# Antibody recognition of an HTH hxlR-type protein

The target was an HTH hxlR-type domain-containing protein from Pseudomonadota: MSTPSPEAVQFAKSAINEAMDILQRRWTLRLLWELKGATLTFRALQAQCGEVSPSVLNQRLAELREAGLVERGEGGYALTSMGVELTTAFSPLTAWAVRWKQSREA

The starting antibody Fv, numbered sequentially along each chain, was: VH: EVQLVESGGGLVQPGGSLRLSCAASGFTSDYSFFHWVRQAPGKGLEWVASIRPGNGNTYYADSVKGRFTISADTSKNTAYLQMNSLRAEDTAVYYCARDYDLGFLSFNFALAYWGQGTLVTVSS VL: DIQMTQSPSSLSASVGDRVTITCRASQDIYNFLAWYQQKPGKAPKLLIYSAEYLQSGVPSRFSGSRSGTDFTLTISSLQPEDFATYYCQQNGLYPRTLTFGQGTKVEIK

In silico complex, binder last:
């Protein structure tokens, strides 16, 4: 009843691994940040990210679109609702990181 | 130490113009916006405009669109608010504020840094 | 545009009281909500970011919570320095805009 099935456990493990694979790629977190609260063209994203090559930027955007975190519409790229939810998931991590650094320097 | 210093406030007649400046020191960031927030006497806080330095992306409250222009000079770490066609209801203390600079892993846009404010009075 | 409805507009309380202020968003703003304290003649001071996390240097008697589009600021035991006006603010949602609630004045009884 409250105990998850083996299939539910494997699904969750696969989902977490997939998310981590996407998030660890260079530029991915930067793109999520640049797109929070914005709709940006490819050229605008490239300019805001600075030294990213067009081919890497295109690849990262394709990965994020395939993952359902970014969409292409009128005016350019934007976060989906699921993409916005992902950005909220970093709040506890950033709060923890500040406390962790304070504890080391105190 | 982070400091934000507003200047350029004063008395102006309706229909006039004024340019506010916000000089930032102790702080530069690709991830932090300049914001203008105003407060009419005895009233609450009202967001006016925001700009991301560097790329020039700007955002305005409906109450000021078409009349106010926000800009930034990254070499001077300074933002500006050009206010045209001023009305009595624009009378307020104008604060400069900046959001938290934790880099691109932080999606927090809360206004962590505030200046002292500069008073704009629009009256005949 | 996103509207933030804050209640109450004012309240009177005594030192030691538990104070609760609420703020409701007109649409889902996720956790992109901040709380500020402002004393007369001073700039606002950030208390809470991302709905529930205390800004550095803010006393632990302050806390924030979220239930859907309803947000709450709680002061567990009011202190003399807590008499001020409090504002909620949504921040950074698409299109990027920032909206404040109308404020709650907390007065000494």
């Amino acid at each position: 009843m409250s105990t998850p099935s083996p299939e539910a456990v494997q699904f969750a493990k696969s989902a977490i691994n997939e998310a981590m694979d996407i998030l660890q790629r260079r530029w991915t977190l930067r793109l999520l940040w640049e797109l929070k609260g914005a709709t940006l063209t490819f050229r605008a994203l490239q300019a805001q990210c600075g030294e990213v090559s067009p081919s890497v930027l295109n690849q990262r955007l394709a990965e994020l679109r395939e993952a359902g975190l970014v969409e292409r519409g009128e005016g350019g790229y934007a976060l989906t609702s699921m993409g916005v939810e992902l950005t909220t998931a970093f709040s506890p991590l950033t709060a923890w990181a500040v406390r962790w650094k304070q504890s080391r320097e105190a | 130490e982070v400091q934000l210093v507003e200047s350029g406030g004063g008395l102006v007649q309706p229909g006039g113009s004024l340019r506010l400046s916000c000089a930032a020191s102790g702080f530069t960031s690709d991830y932090s916006f300049f914001h203008w927030v105003r407060q009419a006497p005895g009233k609450g806080l009202e967001w006016v405009a925001s700009i991301r330095p560097g790329n020039g992306n700007t955002y305005y409250a409906d109450s000021v669109k078409g009349r106010f222009t926000i800009s930034a000079d990254t070499s001077k770490n300074t933002a500006y608010l050009q206010m045209n066609s001023l009305r009595a209801e624009d009378t307020a203390v104008y604060y400069c504020a900046r959001d938290y600079d934790l880099g691109f892993l932080s999606f927090n846009f809360a206004l962590a840094y505030w200046g002292q404010g500069t008073l704009v009075t629009v009256s005949s | 545009d996103i509207q933030m409805t804050q209640s109450p507009s004012s309240l009177s309380a005594s030192v030691g009281d538990r104070v609760t202020i609420t703020c409701r968003a007109s649409q889902d703003i996720y956790n992109f909500l901040a709380w500020y304290q402002q004393k007369p003649g001073k700039a606002p001071k950030l208390l809470i970011y991302s709905a529930e996390y205390l800004q550095s240097g803010v006393p632990s008697r302050f806390s924030g919570s979220r239930s859907g589009t309803d947000f709450t600021l709680t002061i567990s035991s009011l202190q003399p320095e807590d008499f001020a006006t409090y504002y909620c603010q949504q921040n950074g949602l698409y299109p990027r805009t920032l909206t404040f609630g109308q404020g709650t004045k907390v007065e000494i009884k």

All structures and binding effects described here, however plausible, were computed rather than measured.

## Design 1

For VL Y30N/N91Q, predicted binding deteriorated sharply relative to the starting template. VL Tyr30 in CDR-L1 had rested against target Val84 and Thr88, while VL Asn91 in CDR-L3 had only grazed target Lys36. The variant could not be placed reliably on the target, so neither change could be singled out.

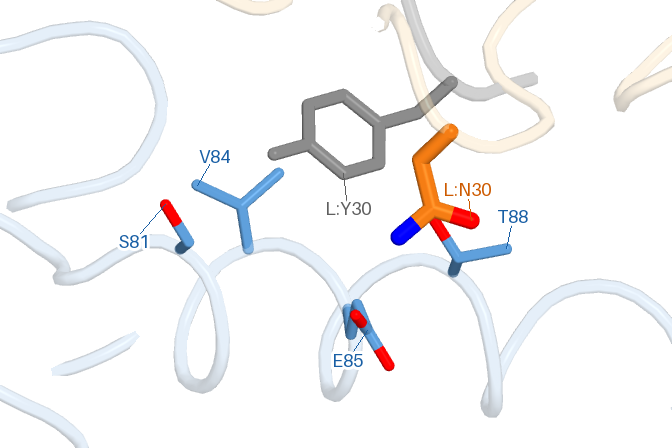
VL Y30N near target Ser81, Val84, Glu85 and Thr88, with the old side chain gray, the new one orange and target residues blue. Each close-up shows one of several predicted models, with close polar atoms joined by dashes; the description keeps to bonds found in a majority of the models.

## Design 2

The variant with VH F104I and VL Y30T/S56P was expected to bind about as strongly as the template, which was retained. In CDR-H3, VH Ile104 kept the phenylalanine's contacts with target Leu29 and Arg30 but lost Trp33. VL Thr30 kept target Thr88 but lost Val84, and VL position 56 in CDR-L2 had scarcely participated. Hydrogen bonding to target Gln48 passed from VH Asn57 to the backbone of VH Pro53 and Asn55. Neither aromatic ring appeared indispensable in this combination.

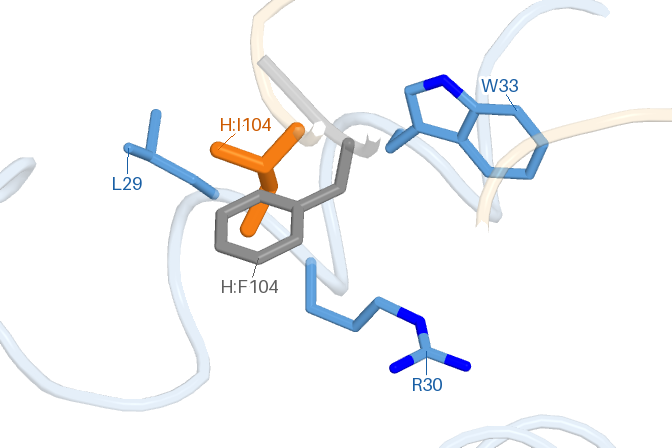
VH F104I beside target Leu29, Arg30 and Trp33.

## Design 3

With the template as the baseline, VH F109W with VL Y53T/Y94I lowered predicted affinity and was discarded. VH Phe109 in CDR-H3 had lain against target Trp33 and Lys36, whereas tryptophan made no lasting contact. In CDR-L2, VL Tyr53 had covered target Ser91, Pro92 and Ala95, but threonine just reached Ala95. VL Ile94 in CDR-L3 likewise gave up most of the tyrosine's contact with target Gly37, Ala38 and Thr39. The combined loss of packing probably outweighed new hydrogen bonds elsewhere.

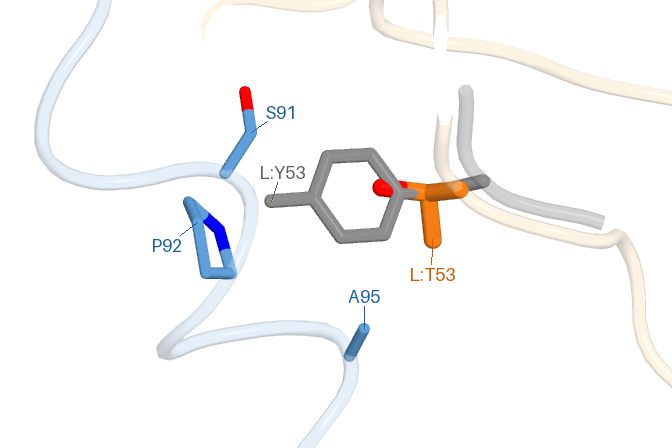
VL Y53T beside target Ser91, Pro92 and Ala95.

## Design 4

For VH R52S/S106V with VL S50Y, predicted binding fell far below that of the template, which stayed in place. VH Arg52 in CDR-H2 had stacked against target Trp33 and formed a salt bridge with Glu34, despite the nearby positive charge of Arg30. Serine offered neither that reach nor that charge. VH Ser106 had hydrogen-bonded to target Trp33 through its backbone, and VL Ser50 had brushed target Ser91. Without a dependable pose, the cause remained uncertain.

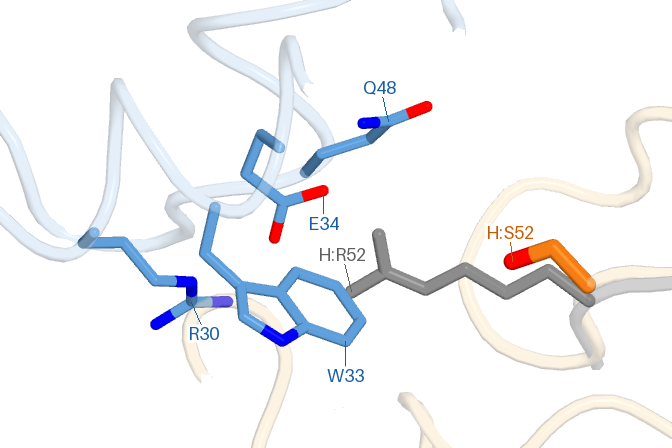
VH R52S, laid onto the earlier design's pose, with target Arg30, Trp33, Glu34 and Gln48.

## Design 5

The variant with VH Y31F/F109R and VL N91D was predicted to bind more strongly and became the template. In CDR-H1, VH Phe31 gave up the tyrosine's hydrogen bond to target Arg30 but still packed against Arg30 and Trp33. VH Arg109 retained little of the former ring's contact, while VL Tyr30 gained a hydrogen bond to the backbone of target Ser81. VL Asp91 only skirted target Lys36, although their opposite charges may have helped. The contacts did not clearly explain the gain.

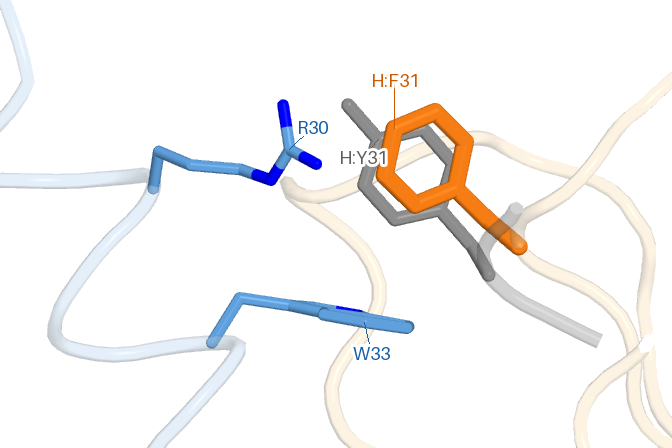
VH Y31F beside target Arg30 and Trp33.

## Design 6

Against the new template, VL P95S kept predicted affinity at about baseline and was not adopted. In CDR-L3, the proline had made no lasting target contact, and serine merely brushed target Gly37. The hydrogen bond from VL Tyr30 to target Ser81 disappeared, suggesting that neither this bond nor the proline's rigidity was essential.

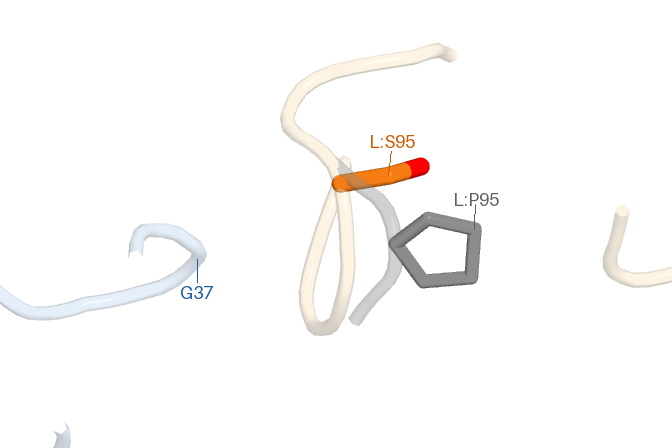
VL P95S near target Gly37.

## Design 7

For VH R52Y with VL Y30Q/S50T/L93H, predicted binding deteriorated greatly, and the template was kept. No credible complex emerged. Tyrosine could not reproduce the salt bridge from VH Arg52 to target Glu34, and glutamine removed the VL Tyr30 ring from target Val84, Glu85 and Thr88. VL Ser50 had hydrogen-bonded to target Ser91 in this template, while VL Leu93 had been marginal. Several interactions were thus put at risk together.

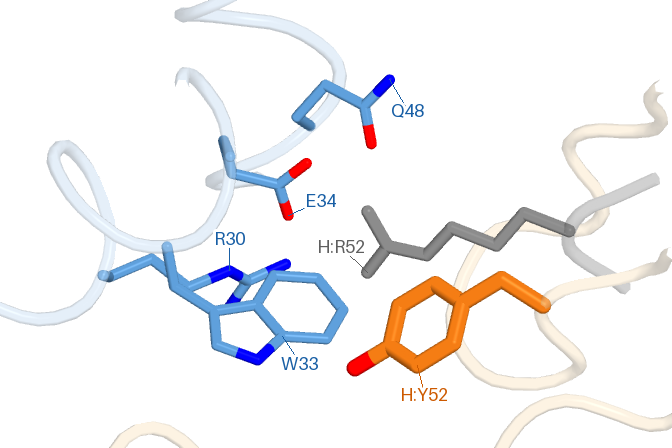
VH R52Y with target Arg30, Trp33, Glu34 and Gln48.

## Design 8

The VL F32Y variant was predicted to bind more strongly than the template and replaced it. VL Phe32 in CDR-L1 had packed against target Lys36, Thr87 and Thr88. Tyrosine preserved the packing on Lys36 and Thr88 and added a hydrogen bond to Thr87. Because the change stood alone, the gain could be assigned to it: the hydroxyl apparently found a polar partner without costing the ring its seat.

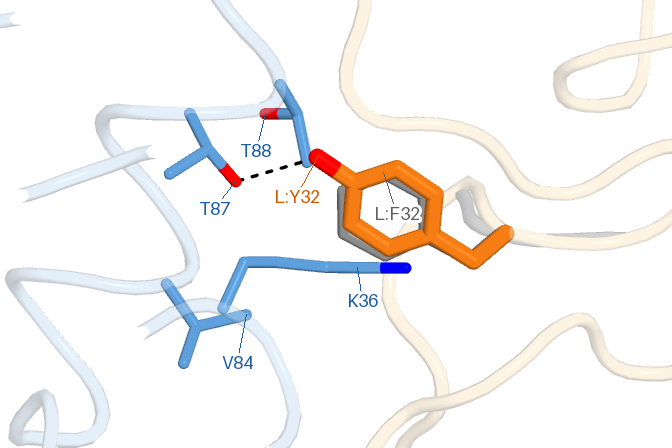
VL F32Y among target Lys36, Val84, Thr87 and Thr88.

## Design 9

With the template as the baseline, VH F107Y with VL Y30V greatly lowered predicted affinity and was dropped. VH Phe107 in CDR-H3 had nestled among target Leu32, Trp33, Lys36, Thr87 and Phe90, with a backbone hydrogen bond to Lys36. Tyrosine lay against target Thr94 instead, and VH Phe104 lost Leu29 and Arg30. VL Val30 kept target Val84 and Thr88 but not Glu85. The displacement suggested that this largely nonpolar site had no place for a hydroxyl, although that change was not tested alone.

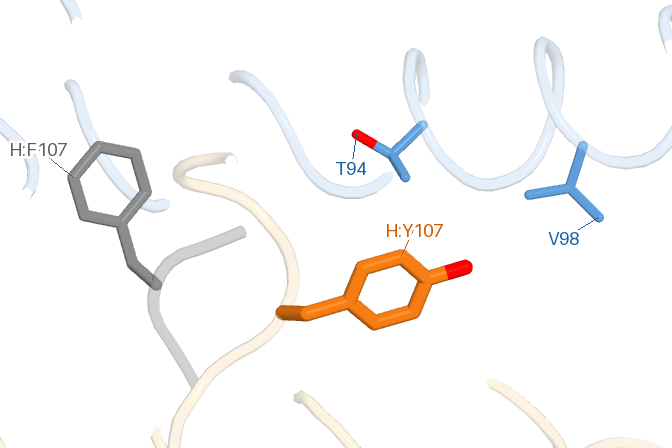
VH F107Y, with the old binder laid onto the new pose, near target Thr94 and Val98.

## Design 10

For VL L93V/P95S/T97E/L98Y, predicted binding improved, and the variant became the template. All four changes lay in CDR-L3. VL Val93 kept the main-chain hydrogen bond to target Gly37, VL Ser95 stayed peripheral, and VL positions 97 and 98 made no lasting target contact. VH Phe104 lost its packing on target Leu29. These contacts did not account for the improvement, which may have reflected better support for the loop.

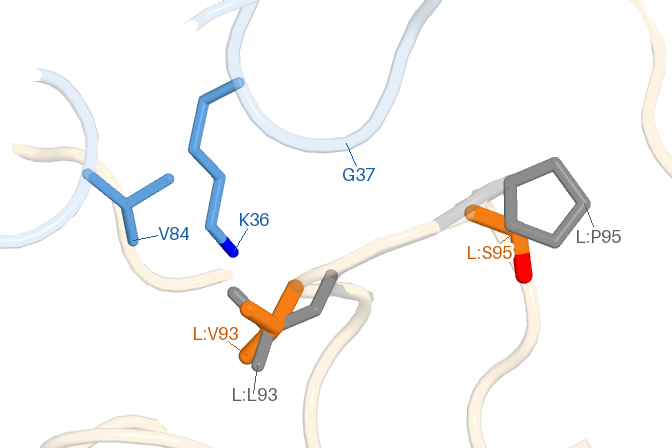
VL L93V/P95S near target Lys36, Gly37 and Val84.

## Design 11

The variant with VH G103L and VL S50P/Y53R was predicted to bind far less strongly than the template and was set aside. VL Arg53 only skimmed target Ser91, Pro92 and Ala95, a helical surface apparently better suited to a flat ring. VL Pro50 remained marginal, and VH Leu103 lost the glycine's slight contact with target Trp33. Hydrogen bonds from VL Asn31 to target Ser91 and from VL Asp91 to target Lys36 vanished. The proline and the loss of glycine may also have strained their loops.

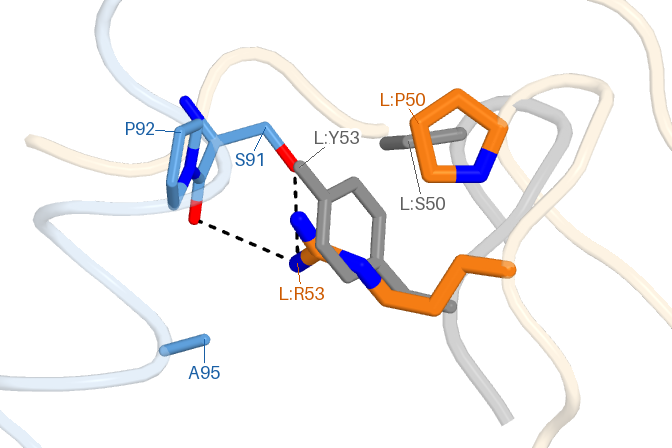
VL S50P/Y53R beside target Ser91, Pro92 and Ala95.

## Design 12

Taking the template as the baseline, VL Y32D sharply lowered predicted affinity and was not kept. Aspartate formed a salt bridge with target Lys36 but surrendered the tyrosine's packing on Lys36 and Thr88 and its hydrogen bond to Thr87. Neighboring VL Asn31 lost target Thr88 and Ser91, and VH Phe107 lost its backbone bond to target Lys36. This single change suggested that covering the lysine's hydrocarbon stem with a ring was worth more here than pairing with its charge.

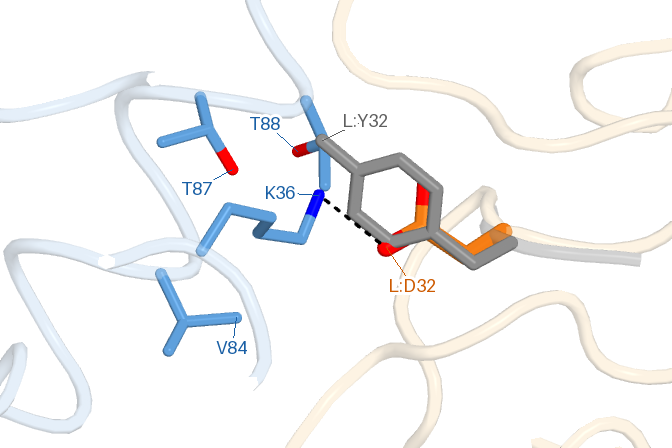
VL Y32D among target Lys36, Val84, Thr87 and Thr88.

## Design 13

For VH F104D with VL Y30L/G92W, predicted binding deteriorated markedly, leaving the template unchanged. VH Asp104 contacted target Leu29, Arg30 and Trp33, placing a charge beside nonpolar groups without forming a salt bridge. VL Leu30 preserved the tyrosine's packing but not its bond to target Ser81. VL Trp92 reached target Val84 but lost the glycine's backbone hydrogen bond to Lys36, and VL Asp91 lost both its backbone bond and its salt bridge to that lysine. Added bulk may have distorted CDR-L3.

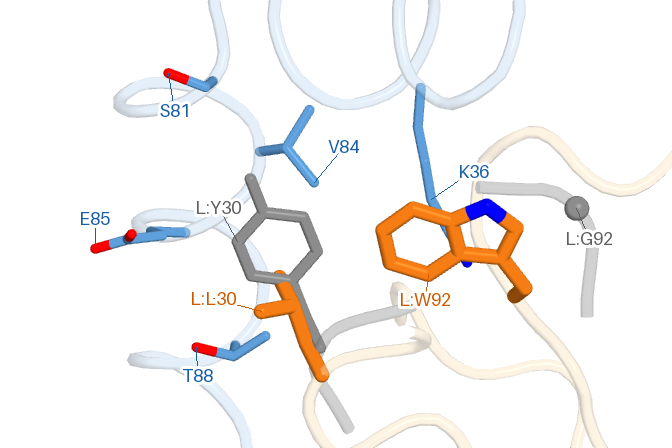
VL Y30L/G92W with target Lys36, Ser81, Val84, Glu85 and Thr88.

## Design 14

The variant with VH A110Y and VL E52D/S95P/Y98L was expected to bind far less strongly than the template and was discarded. Apart from a glancing contact between VL position 95 and target Gly37, none of these positions engaged the target before or after. Some packing was even gained elsewhere, so the contacts left the decline unexplained. Crowding by VH Tyr110 in CDR-H3, or the reversal of two earlier CDR-L3 changes, might have disturbed the loops.

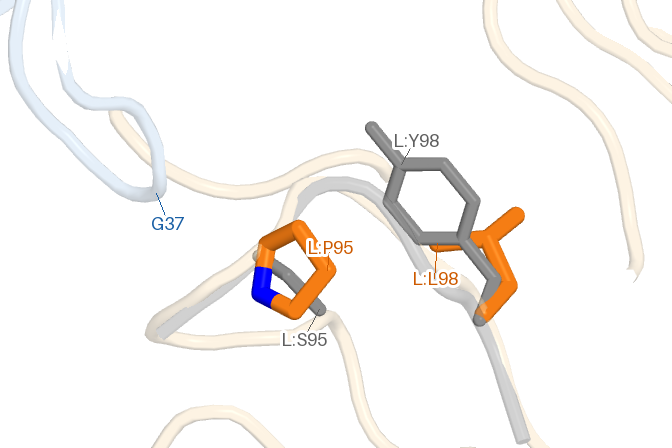
VL S95P/Y98L with target Gly37.

## Design 15

Relative to the template, VH R52Y/L105F with VL Y32N/S95K greatly lowered predicted affinity and was not carried forward. VH Tyr52 retained packing on target Trp33 but lost the Glu34 salt bridge. In CDR-H3, VH Phe105 kept target Phe90 while exchanging Leu29 for Leu93 and Thr94. VL Asn32 hydrogen-bonded to target Lys36 but gave up the ring's contacts, and VL Lys95 remained peripheral. VL Asp91 also lost its hold on target Lys36. The new contacts apparently could not offset these losses.

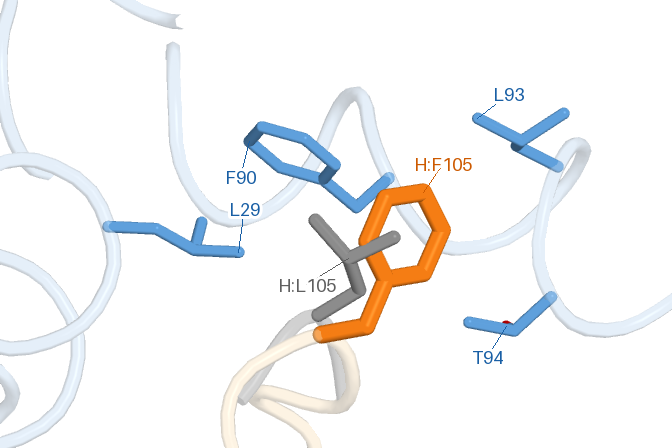
VH L105F with target Leu29, Phe90, Leu93 and Thr94.

## Design 16

For VH F31H/F104L with VL Y32L, predicted binding deteriorated steeply, and the template stood. Both new VH residues still packed against target Arg30 and Trp33, with VH His31 adding a hydrogen bond to Arg30 and VH Leu104 reaching Leu29. VL Leu32 retained target Lys36 and Thr88 but could not hydrogen-bond to Thr87, and VL Val93 lost its main-chain bond to target Gly37. With so much packing preserved, the contacts explained the decline only in part.

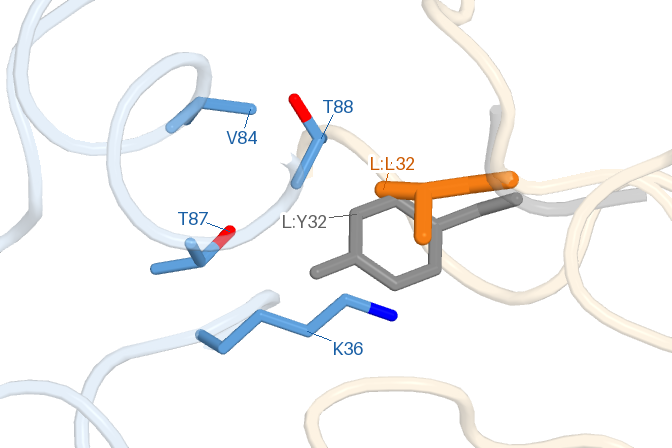
VL Y32L among target Lys36, Val84, Thr87 and Thr88.

## Design 17

The variant with VH F31P/N55K/F104Y and VL S50R was predicted to bind far less strongly than the template and was dropped. VH Pro31 kept target Trp33 but lost Arg30. VH Tyr104 retained the ring's packing and hydrogen-bonded to target Arg30, while VL Arg50 bonded to target Ser91. VH Lys55 in CDR-H2 brought another positive charge near target Arg30, and VH Arg109, though bonded to the target backbone, approached Lys36. Repulsion and reduced packing may have outweighed the added hydrogen bonds.

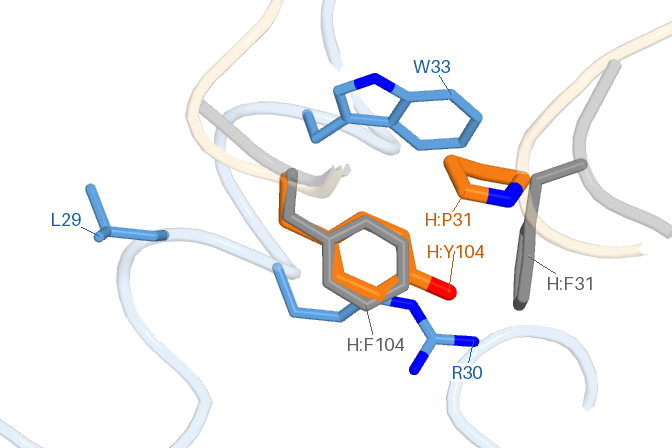
VH F31P/F104Y beside target Leu29, Arg30 and Trp33.

## Design 18

With the template as the baseline, VH Y100L/L111F raised predicted affinity and was adopted. Neither position, on the flanks of CDR-H3, made lasting target contact before or after, and VL Asp91 lost its salt bridge to target Lys36. The contacts therefore offered no explanation, although repacking beneath the loop may have steadied it.

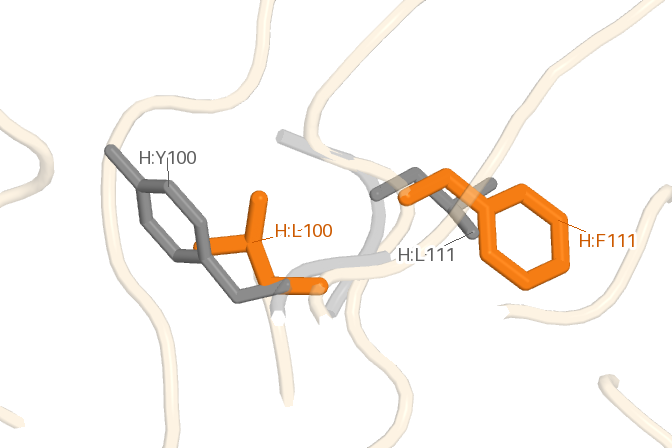
VH Y100L/L111F, with no target residue close enough to be drawn.

## The resulting interface

Design 18 was the best overall, with a confidently modelled interface and far stronger predicted binding than the starting Fv. It carried VH Y31F/Y100L/F109R/L111F and VL F32Y/N91D/L93V/P95S/T97E/L98Y.

Its sequence was: VH: EVQLVESGGGLVQPGGSLRLSCAASGFTSDFSFFHWVRQAPGKGLEWVASIRPGNGNTYYADSVKGRFTISADTSKNTAYLQMNSLRAEDTAVYYCARDLDLGFLSFNRAFAYWGQGTLVTVSS VL: DIQMTQSPSSLSASVGDRVTITCRASQDIYNYLAWYQQKPGKAPKLLIYSAEYLQSGVPSRFSGSRSGTDFTLTISSLQPEDFATYYCQQDGVYSREYTFGQGTKVEIK

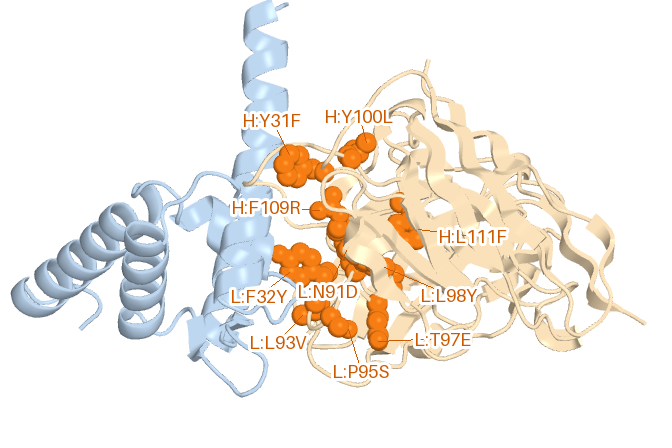
The whole final complex, with the target pale blue, the binder pale orange and side chains that differ from the start as orange spheres.

## What the predictions favored

Around target Trp33, the predictions favored nonpolar packing. VH Phe31 and Phe104 covered target Arg30 and Trp33, VH Leu105 met target Leu29 and Phe90, and VH Phe107 occupied the site between target Leu32, Trp33, Lys36, Thr87 and Phe90. Alongside them, VH Arg52 paired with target Glu34, and VH Asn57 hydrogen-bonded to target Gln48. Every design that replaced VH Arg52 or Phe107 fared much worse, though always with other changes present.

Along the helix from target Ser81 to Ala95, the clearest preference was for tyrosine at VL position 32, combining ring packing with a hydrogen bond to target Thr87. VL Asn31 supplied a polar partner for target Ser91, and VL Tyr53 covered the surface around target Pro92. VL position 30 appeared less strict, since threonine was tolerated in one combination. The target loop at Lys36 and Gly37 was held largely by backbone hydrogen bonds from VL Asp91, Gly92, Val93 and Arg96, so preserving the shape of CDR-L3 appeared important.

The predictions argued against trading the ring at VL position 32 for a charge and, less directly, against bulk at VL position 92 or more positive charge near target Arg30. Extra hydrogen bonds did not reliably compensate for lost packing, and residues with little or no target contact could still shift predicted affinity in either direction.